An arginine stands out in the largely helical site on this target, offering both a charge to pair with and a long stem to lean on. The target is an RNA polymerase sigma-70 region 4 domain-containing protein from Terrisporobacter, and the binder is an antibody Fv. All structures and outcomes here are computed, not measured, and real binding may differ.

Target: MTKKDLEQFLSIKCEIKQLNEHKELLEEQKTSIKSQIITDLPKGGGTAKLLEDLMVEIEDVIVDIAKKSVDLATQLLNIENSIENLNSNERRLIRYKYMKGMPYSKIEGRMSYSIRHLKRMHAEILEKIE

Starting Fv: VH: EVKLLESGPGLVAPSESLSITCTISGFSLANYAISWIRQPPGKGLEWLGVIWSDGDTDFNSLFKSRLSITRDNSKSQVFLEMDSLQTDDTAMYYCAKVQFELSMDYWGQGTSVTVSS VL: EIVMTQSPKFMSTSIGDRVNITCKATQNVDIFVTWYQQKPGQSPQALIFLTEVRHTGVPARFTGSGSGTDFTLTINNVKSEDLADYFCLQTYSDEVTFGSGTKLEIK

Structure prediction before any mutation:
Amino acid sequence: MTKKDLEQFLSIKCEIKQLNEHKELLEEQKTSIKSQIITDLPKGGGTAKLLEDLMVEIEDVIVDIAKKSVDLATQLLNIENSIENLNSNERRLIRYKYMKGMPYSKIEGRMSYSIRHLKRMHAEILEKIE
Amino acid sequence: EVKLLESGPGLVAPSESLSITCTISGFSLANYAISWIRQPPGKGLEWLGVIWSDGDTDFNSLFKSRLSITRDNSKSQVFLEMDSLQTDDTAMYYCAKVQFELSMDYWGQGTSVTVSS
Amino acid sequence: EIVMTQSPKFMSTSIGDRVNITCKATQNVDIFVTWYQQKPGQSPQALIFLTEVRHTGVPARFTGSGSGTDFTLTINNVKSEDLADYFCLQTYSDEVTFGSGTKLEIK
């Protein structure tokens, strides 16, 4: 397990957040179009086709979220398997850094180790898990 | 098949100690943490503590002074000990396999403990 | 300590309905929320972890959503076997906490 491999969990989490934000935007557009149909406002020709196209796009985003969620869970389990033989403090450091996305300044406050010590632990952990 | 089974005394007198054994099968105990949780009758779940694969422990701060958790990997067993029981310690007690961090995927069936004189 | 407050405490619903159960954290717990189902006389069973990932064997009608402090378990097309207590759990902090619980009854 390399540092790049460890970084994949946070990367996938970020992608899922972006997909959810995109889905919410599409849902808002769908609601706006339905309001136009209900109020019978003039114009906008092709409103039924626009609504249909949005519904398809929303479904595509839902599928993408589902696929990424499986990838997220897989990466979590891969990290847990790679660190299972480390001591408790080493496991906590990896979880804080690569699962919770904490900077060293926040981890220092949680673990009562200096930032210099945390960076040394991190380097030693990477050597152990390759 | 992953399985956890709790075995305890059933009835404990006030001020006495509680000992519960969690017996594990279907996975290697040496590789996983085990959590203990309790559920008072008709109430919600309370996390008590965890024993990590290396034998280190963490406890709920409310119970820390009264709890001890140990493990014997060769017997596939984890042990919960709680001191100075009172009637409000009456609950169903569970052990559970930790999947990651302290999220639990498999629970035992529980053992009922009643604290009564 | 992070407190998880569930809503509603009790819900009565009909087969085929859609049910939403919410869990609100007093602090940001990221996506580290697990949902459990506890049927009468049984121990809890994991439904969803990481807010939205279904555990093996969990029907697709169970979905999870949320992030940060606000989380929702949704049961679509409720079935008679869904009669249970439901609990959230946060695992972001070193001292994990369960939600207060929601009792779901079927009319």

Numbering is sequential along each chain. Binder residues carry H: (heavy) or L: (light), and target residues have no prefix. Each mutant is built on and compared with the reference, the best design so far, initially the starting Fv.

With H:S53Q and H:F100Y, the modelled complex seems far more loosely bound. In the reference, H:Ser53 grazes Glu84 and Arg91, while H:Phe100 in CDR-H3 rests on Leu76 and Glu80. Both edits add bulk, but the mutant has no reliable placement, so its contacts cannot explain the loss.

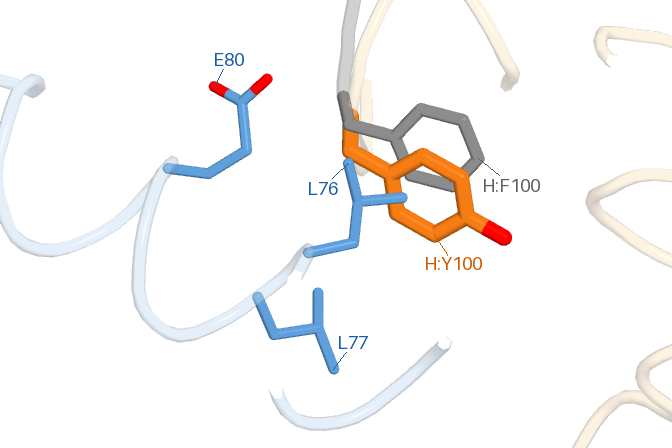
H:F100Y overlaid on the reference pose, with the old side chain gray, the new one orange, and target Leu76, Leu77 and Glu80 blue. Only one of the repeated predictions is pictured each time, with dashes for its possible hydrogen bonds; the text follows the consensus of the predictions, so the two can differ.

The mutant with H:F100N, L:L50P and L:Y92V is predicted to bind the target far worse, and its position is uncertain. It replaces the ring on Leu76, the CDR-L2 leucine among Phe9, Leu72, Ala73 and Leu76, and the CDR-L3 tyrosine on Lys100. Shrinking so much nonpolar surface at once is a plausible cause.

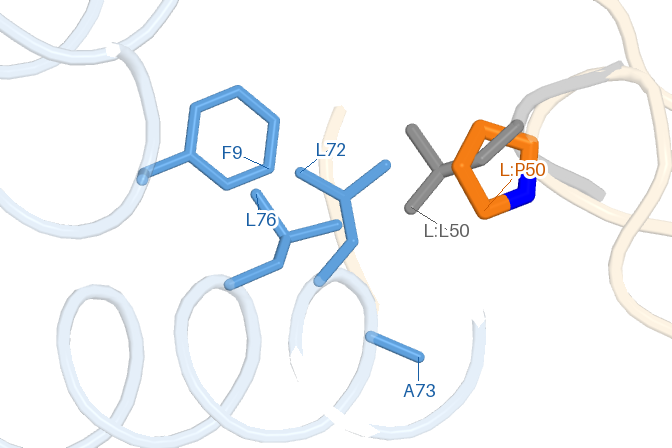
L:L50P overlaid on the reference pose beside Phe9, Leu72, Ala73 and Leu76.

Combining H:F100Y, L:D30E and L:Y92R gives what looks, in the prediction, like a far worse binder than the reference. No dependable pose emerges. Glutamate keeps the charge that pairs L:Asp30 with Lys13, whereas arginine puts a positive charge where L:Tyr92 lies against Lys100, which may be repulsive.

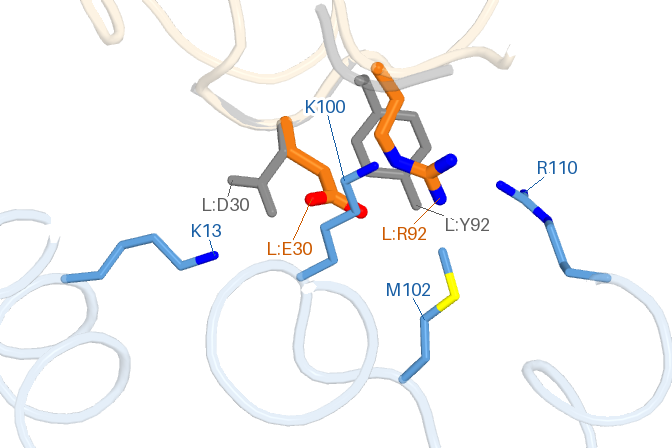
L:Y92R and L:D30E overlaid on the reference pose near Lys13, Lys100, Met102 and Arg110.

H:F100R, L:D30Q and L:V53L leave the Fv a far weaker predicted binder, with no settled placement. They bring charge next to Leu76, neutralize the partner of Lys13, and enlarge the side chain against Ser69 and Ala73. Any of these could contribute.

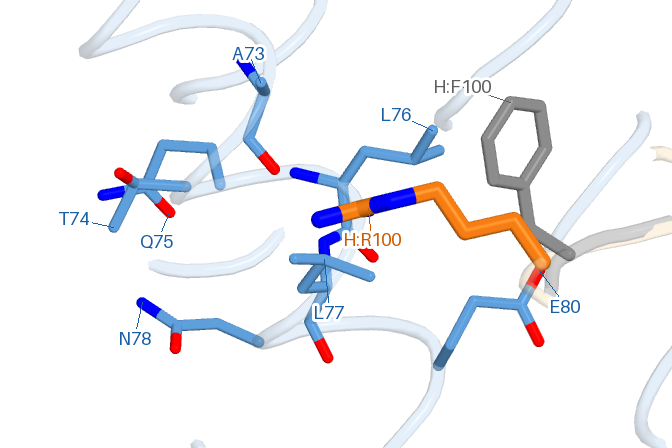
H:F100R overlaid on the reference pose near Ala73, Leu76, Leu77 and Glu80.

With H:F100Y and L:H55Y, the computed complex seems much more loosely bound. H:Tyr100 sits on Leu76 and Glu80 just as phenylalanine does, and neither L:His55 nor L:Tyr55 makes lasting contact with the target. The contacts do not account for the drop.

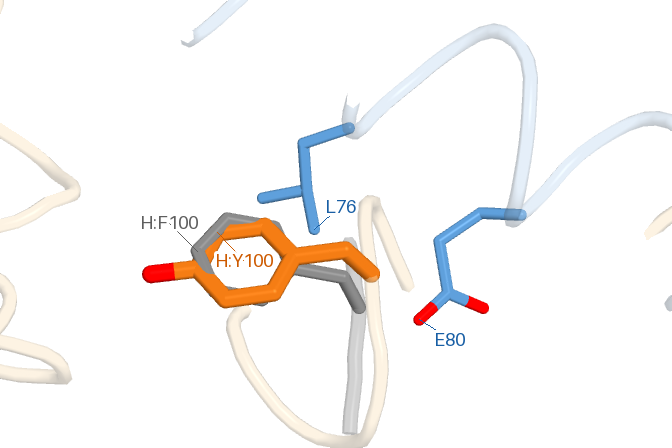
H:F100Y beside Leu76 and Glu80.

The mutant with H:N31R, H:D56N and H:E101V is expected to bind the target better. In CDR-H1, H:Asn31 only brushes Glu84, while the longer, positive H:Arg31 lies against it and forms a salt bridge. H:Asn56 stays on Ser88 without the aspartate's hydrogen bond. H:Val101 gives up the salt bridge to Arg95 and only skims that residue, Glu80 and Met99. The new pairing with Glu84 may outweigh these losses, though no edit is isolated. This mutant becomes the reference.

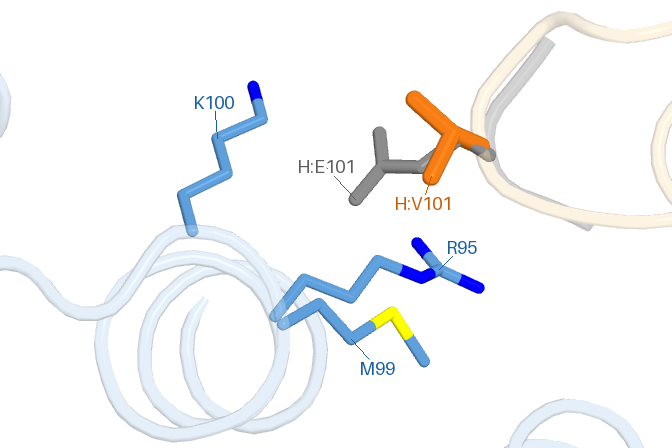
H:E101V near Arg95, Met99 and Lys100.

The H:W52Y, L:F32S and L:Y92H mutant looks like a far worse binder than the reference when modelled, and it cannot be placed with confidence. H:Trp52 touches the target only lightly, but L:Phe32 covers Met99 and Lys100, and L:Tyr92 also flanks Lys100. Large aromatic rings suit these long side chains, so smaller replacements probably cost packing.

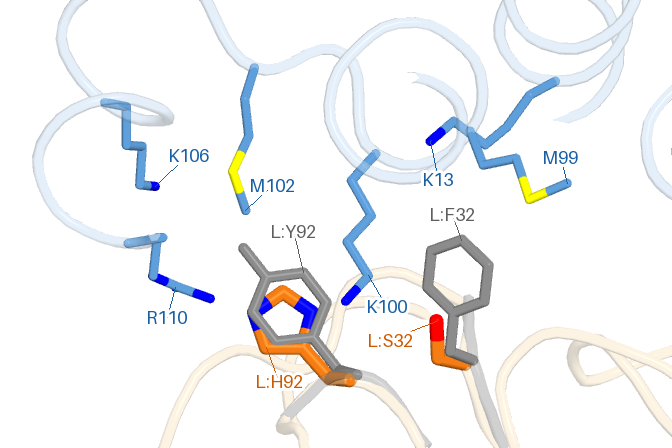
L:Y92H and L:F32S overlaid on the reference pose near Met99, Lys100, Met102 and Lys106.

H:Q99H, H:F100M and L:E52V leave the Fv a weaker binder by prediction. H:His99 loses a faint contact with Leu77, H:Met100 keeps Glu80 but not Leu76, and L:Val52 grazes only Ser69. The pose shifts, taking L:Ile31 off Lys13 and L:Phe49 off Ala73, and breaking the hydrogen bond from H:Asp54 to the Ser88 backbone. A flexible methionine may brace the interface less well than a ring.

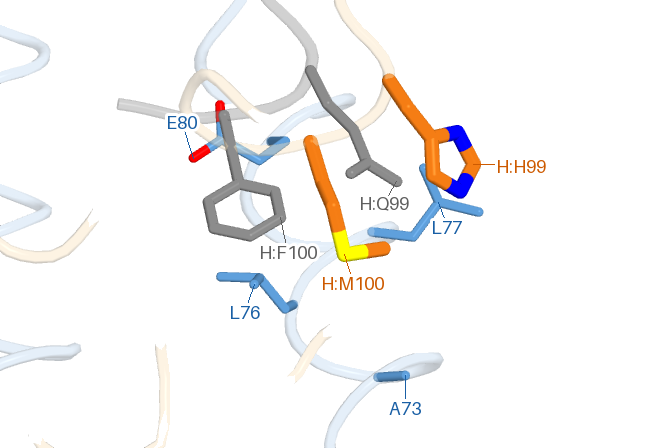
H:F100M and H:Q99H near Ala73, Leu76, Leu77 and Glu80.

With H:S53T, H:D54G and L:D30E, the predicted complex seems far more loosely bound. Glycine loses both the hydrogen bond from H:Asp54 to the Ser88 backbone and its salt bridge with Arg91. In a shifted pose, H:Thr53 takes over bonding to Ser88 and L:Glu30 still pairs with Lys13. H:Arg31 gains a backbone hydrogen bond to Arg91 and L:Asp94 a salt bridge with Arg110, but L:Tyr92 no longer rests on Lys100. The new polar contacts apparently do not repay the losses.

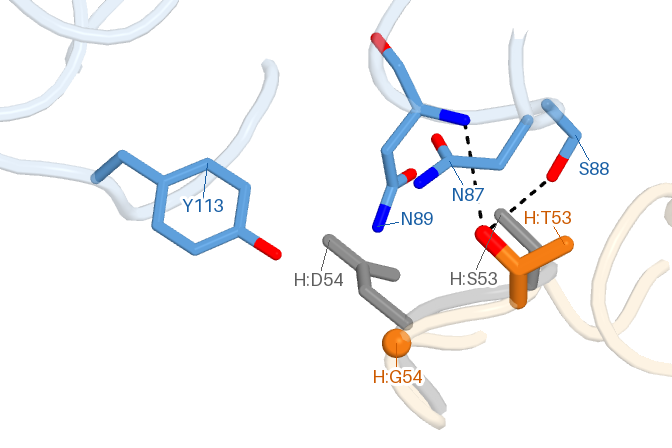
H:S53T and H:D54G near Asn87, Ser88, Asn89 and Tyr113, with the reference overlaid on the new pose.

The mutant with H:W52D, L:D30Y and L:F49T is computed to bind the target far worse, and its pose is unresolved. It removes the tryptophan near Ser88, Arg91 and Arg95, the acid paired with Lys13, and the framework ring on Ala73. Packing and charge pairing may both suffer.

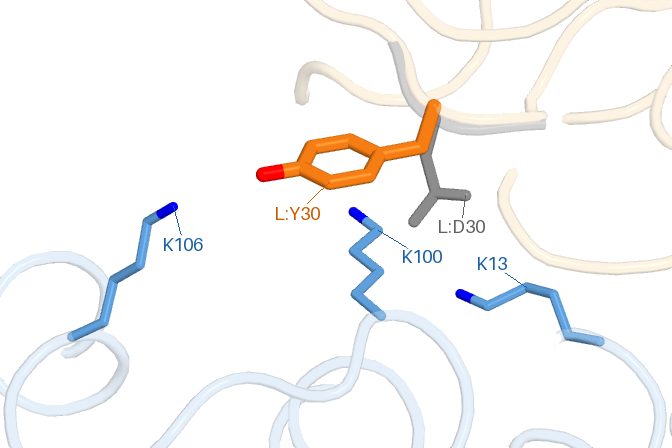
L:D30Y overlaid on the reference pose near Lys13, Lys100 and Lys106.

As modelled, the H:D54H, H:F100K and L:D30W mutant looks like a much worse binder than the reference. It has no trustworthy pose. Arg91 and Lys13 lose their acidic partners, and a lysine replaces the ring on Leu76. That shift toward positive charge probably suits this largely basic site poorly.

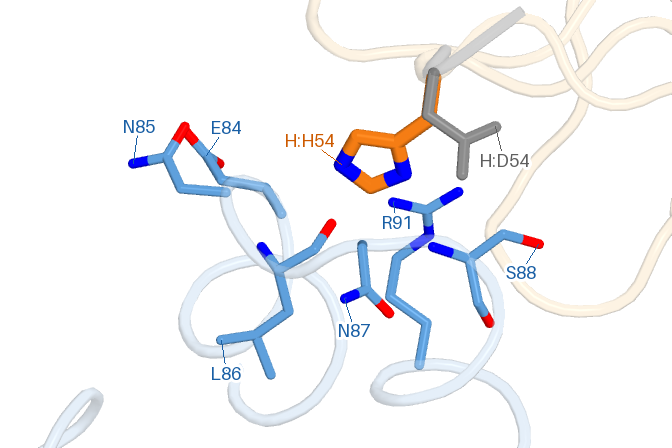
H:D54H overlaid on the reference pose near Glu84, Asn87, Ser88 and Arg91.

H:S53Q, H:F100Y and L:E52Y leave the Fv a stronger predicted binder. Where L:Glu52 merely brushes Ile16, Asn20, Ile65 and Ser69, L:Tyr52 settles against Ile16 and Ser69, plausibly because a ring suits this partly nonpolar patch. H:Tyr100 keeps Leu76 and Glu80, while H:Gln53 loses the serine's light touch on Arg91. The same heavy-chain edits fare badly in the first mutant, so the difference presumably comes from L:E52Y, the edits adopted since, or both. This mutant becomes the reference.

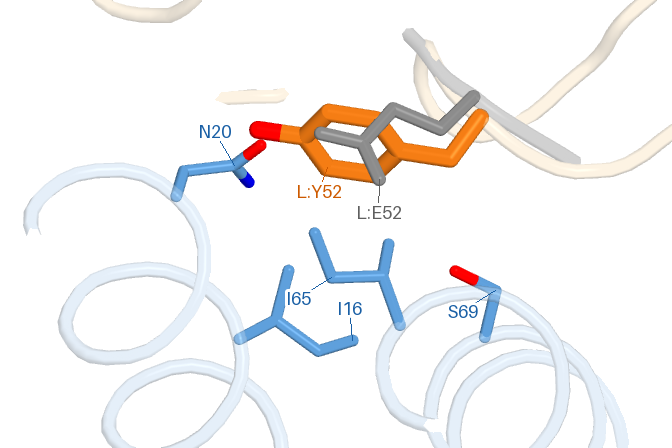
L:E52Y among Ile16, Asn20, Ile65 and Ser69.

With H:R31K and H:V101D, the modelled complex seems more tightly bound. H:Lys31 keeps the salt bridge with Glu84 and adds packing that the arginine lacks in the current reference. H:Asp101 lies against Leu76, replacing the valine's glancing contacts, but forms no salt bridge. In CDR-H2, H:Trp52 now meets Ser88, H:Gln53 meets Arg91 and H:Asp54 meets Asn87, while L:Phe32 leaves Phe9 and L:Leu50 leaves Leu76. The gain may reflect closer seating of the heavy chain. Both edits carry forward.

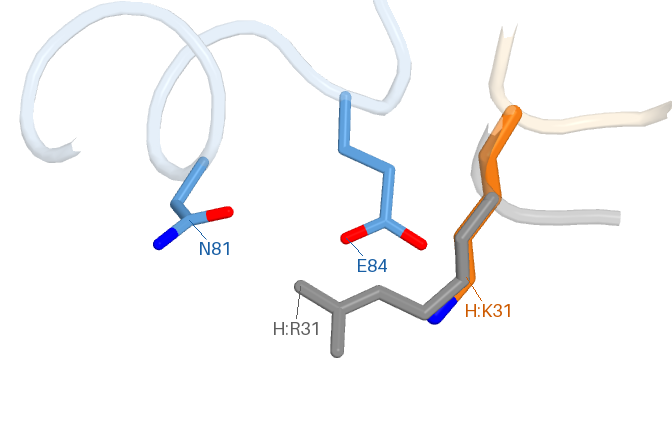
H:R31K beside Asn81 and Glu84.

The mutant with H:W52E, H:Q53E and L:D94E is predicted to bind the target far worse. It adopts a different pose, in which H:Glu52 pairs with Arg92 instead of resting on Ser88, and H:Glu53 lies on Ser88 instead of Arg91. L:Asp94 engages Arg92, Arg95, Tyr96 and Lys100, whereas L:Glu94 pairs with Arg110. Even on a basic surface, the placement of an acid seems to matter more than added charge.

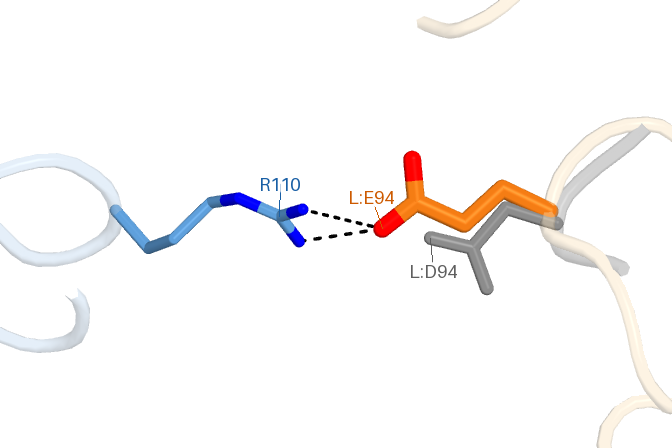
L:D94E beside Arg110, with the reference overlaid on the new pose.

The best design overall carries H:N31K, H:S53Q, H:D56N, H:F100Y, H:E101D and L:E52Y relative to the start. It is predicted to bind far better than the starting Fv, with a confidently modelled interface.

Final Fv: VH: EVKLLESGPGLVAPSESLSITCTISGFSLAKYAISWIRQPPGKGLEWLGVIWQDGNTDFNSLFKSRLSITRDNSKSQVFLEMDSLQTDDTAMYYCAKVQYDLSMDYWGQGTSVTVSS VL: EIVMTQSPKFMSTSIGDRVNITCKATQNVDIFVTWYQQKPGQSPQALIFLTYVRHTGVPARFTGSGSGTDFTLTINNVKSEDLADYFCLQTYSDEVTFGSGTKLEIK

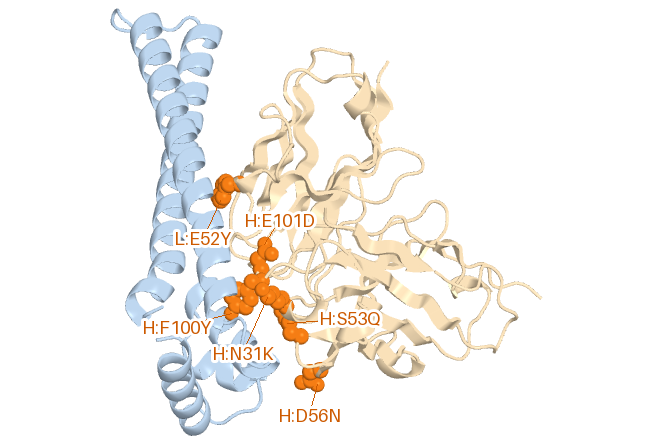
The final complex, with the target pale blue, the binder pale orange and side chains that differ from the start as orange spheres.

The predictions favor an aromatic and nonpolar center edged with well-placed charges, although every mutant combines edits and each preference is an inference. H:Tyr100 nestles among Leu76, Ile79, Glu80, Ile83, Arg91, Arg95 and Met99 and hydrogen-bonds to the backbone of Arg91 and Arg95. A ring appears preferred here, with tyrosine succeeding only in some combinations. L:Phe49, L:Leu50 and L:Val53 cover the nonpolar surface around Ala73, L:Tyr52 reaches Ile16 and Ile65, and the rings of L:Phe32 and L:Tyr92 flank Lys100.

Around this center, the predictions favor a long basic side chain like H:Lys31 for Glu84, and short acids elsewhere: L:Asp30 for Lys13 and Lys17, H:Asp54 for Ser88, H:Asp58 for Arg92, and L:Asp94 for Arg92, Arg95 and Lys100. They disfavor combinations that replace L:Asp30, H:Asp54 or L:Asp94, even where glutamate preserves the charge, and those that trade the rings of H:Trp52, H:Tyr100, L:Phe32, L:Phe49 or L:Tyr92 for smaller or charged side chains.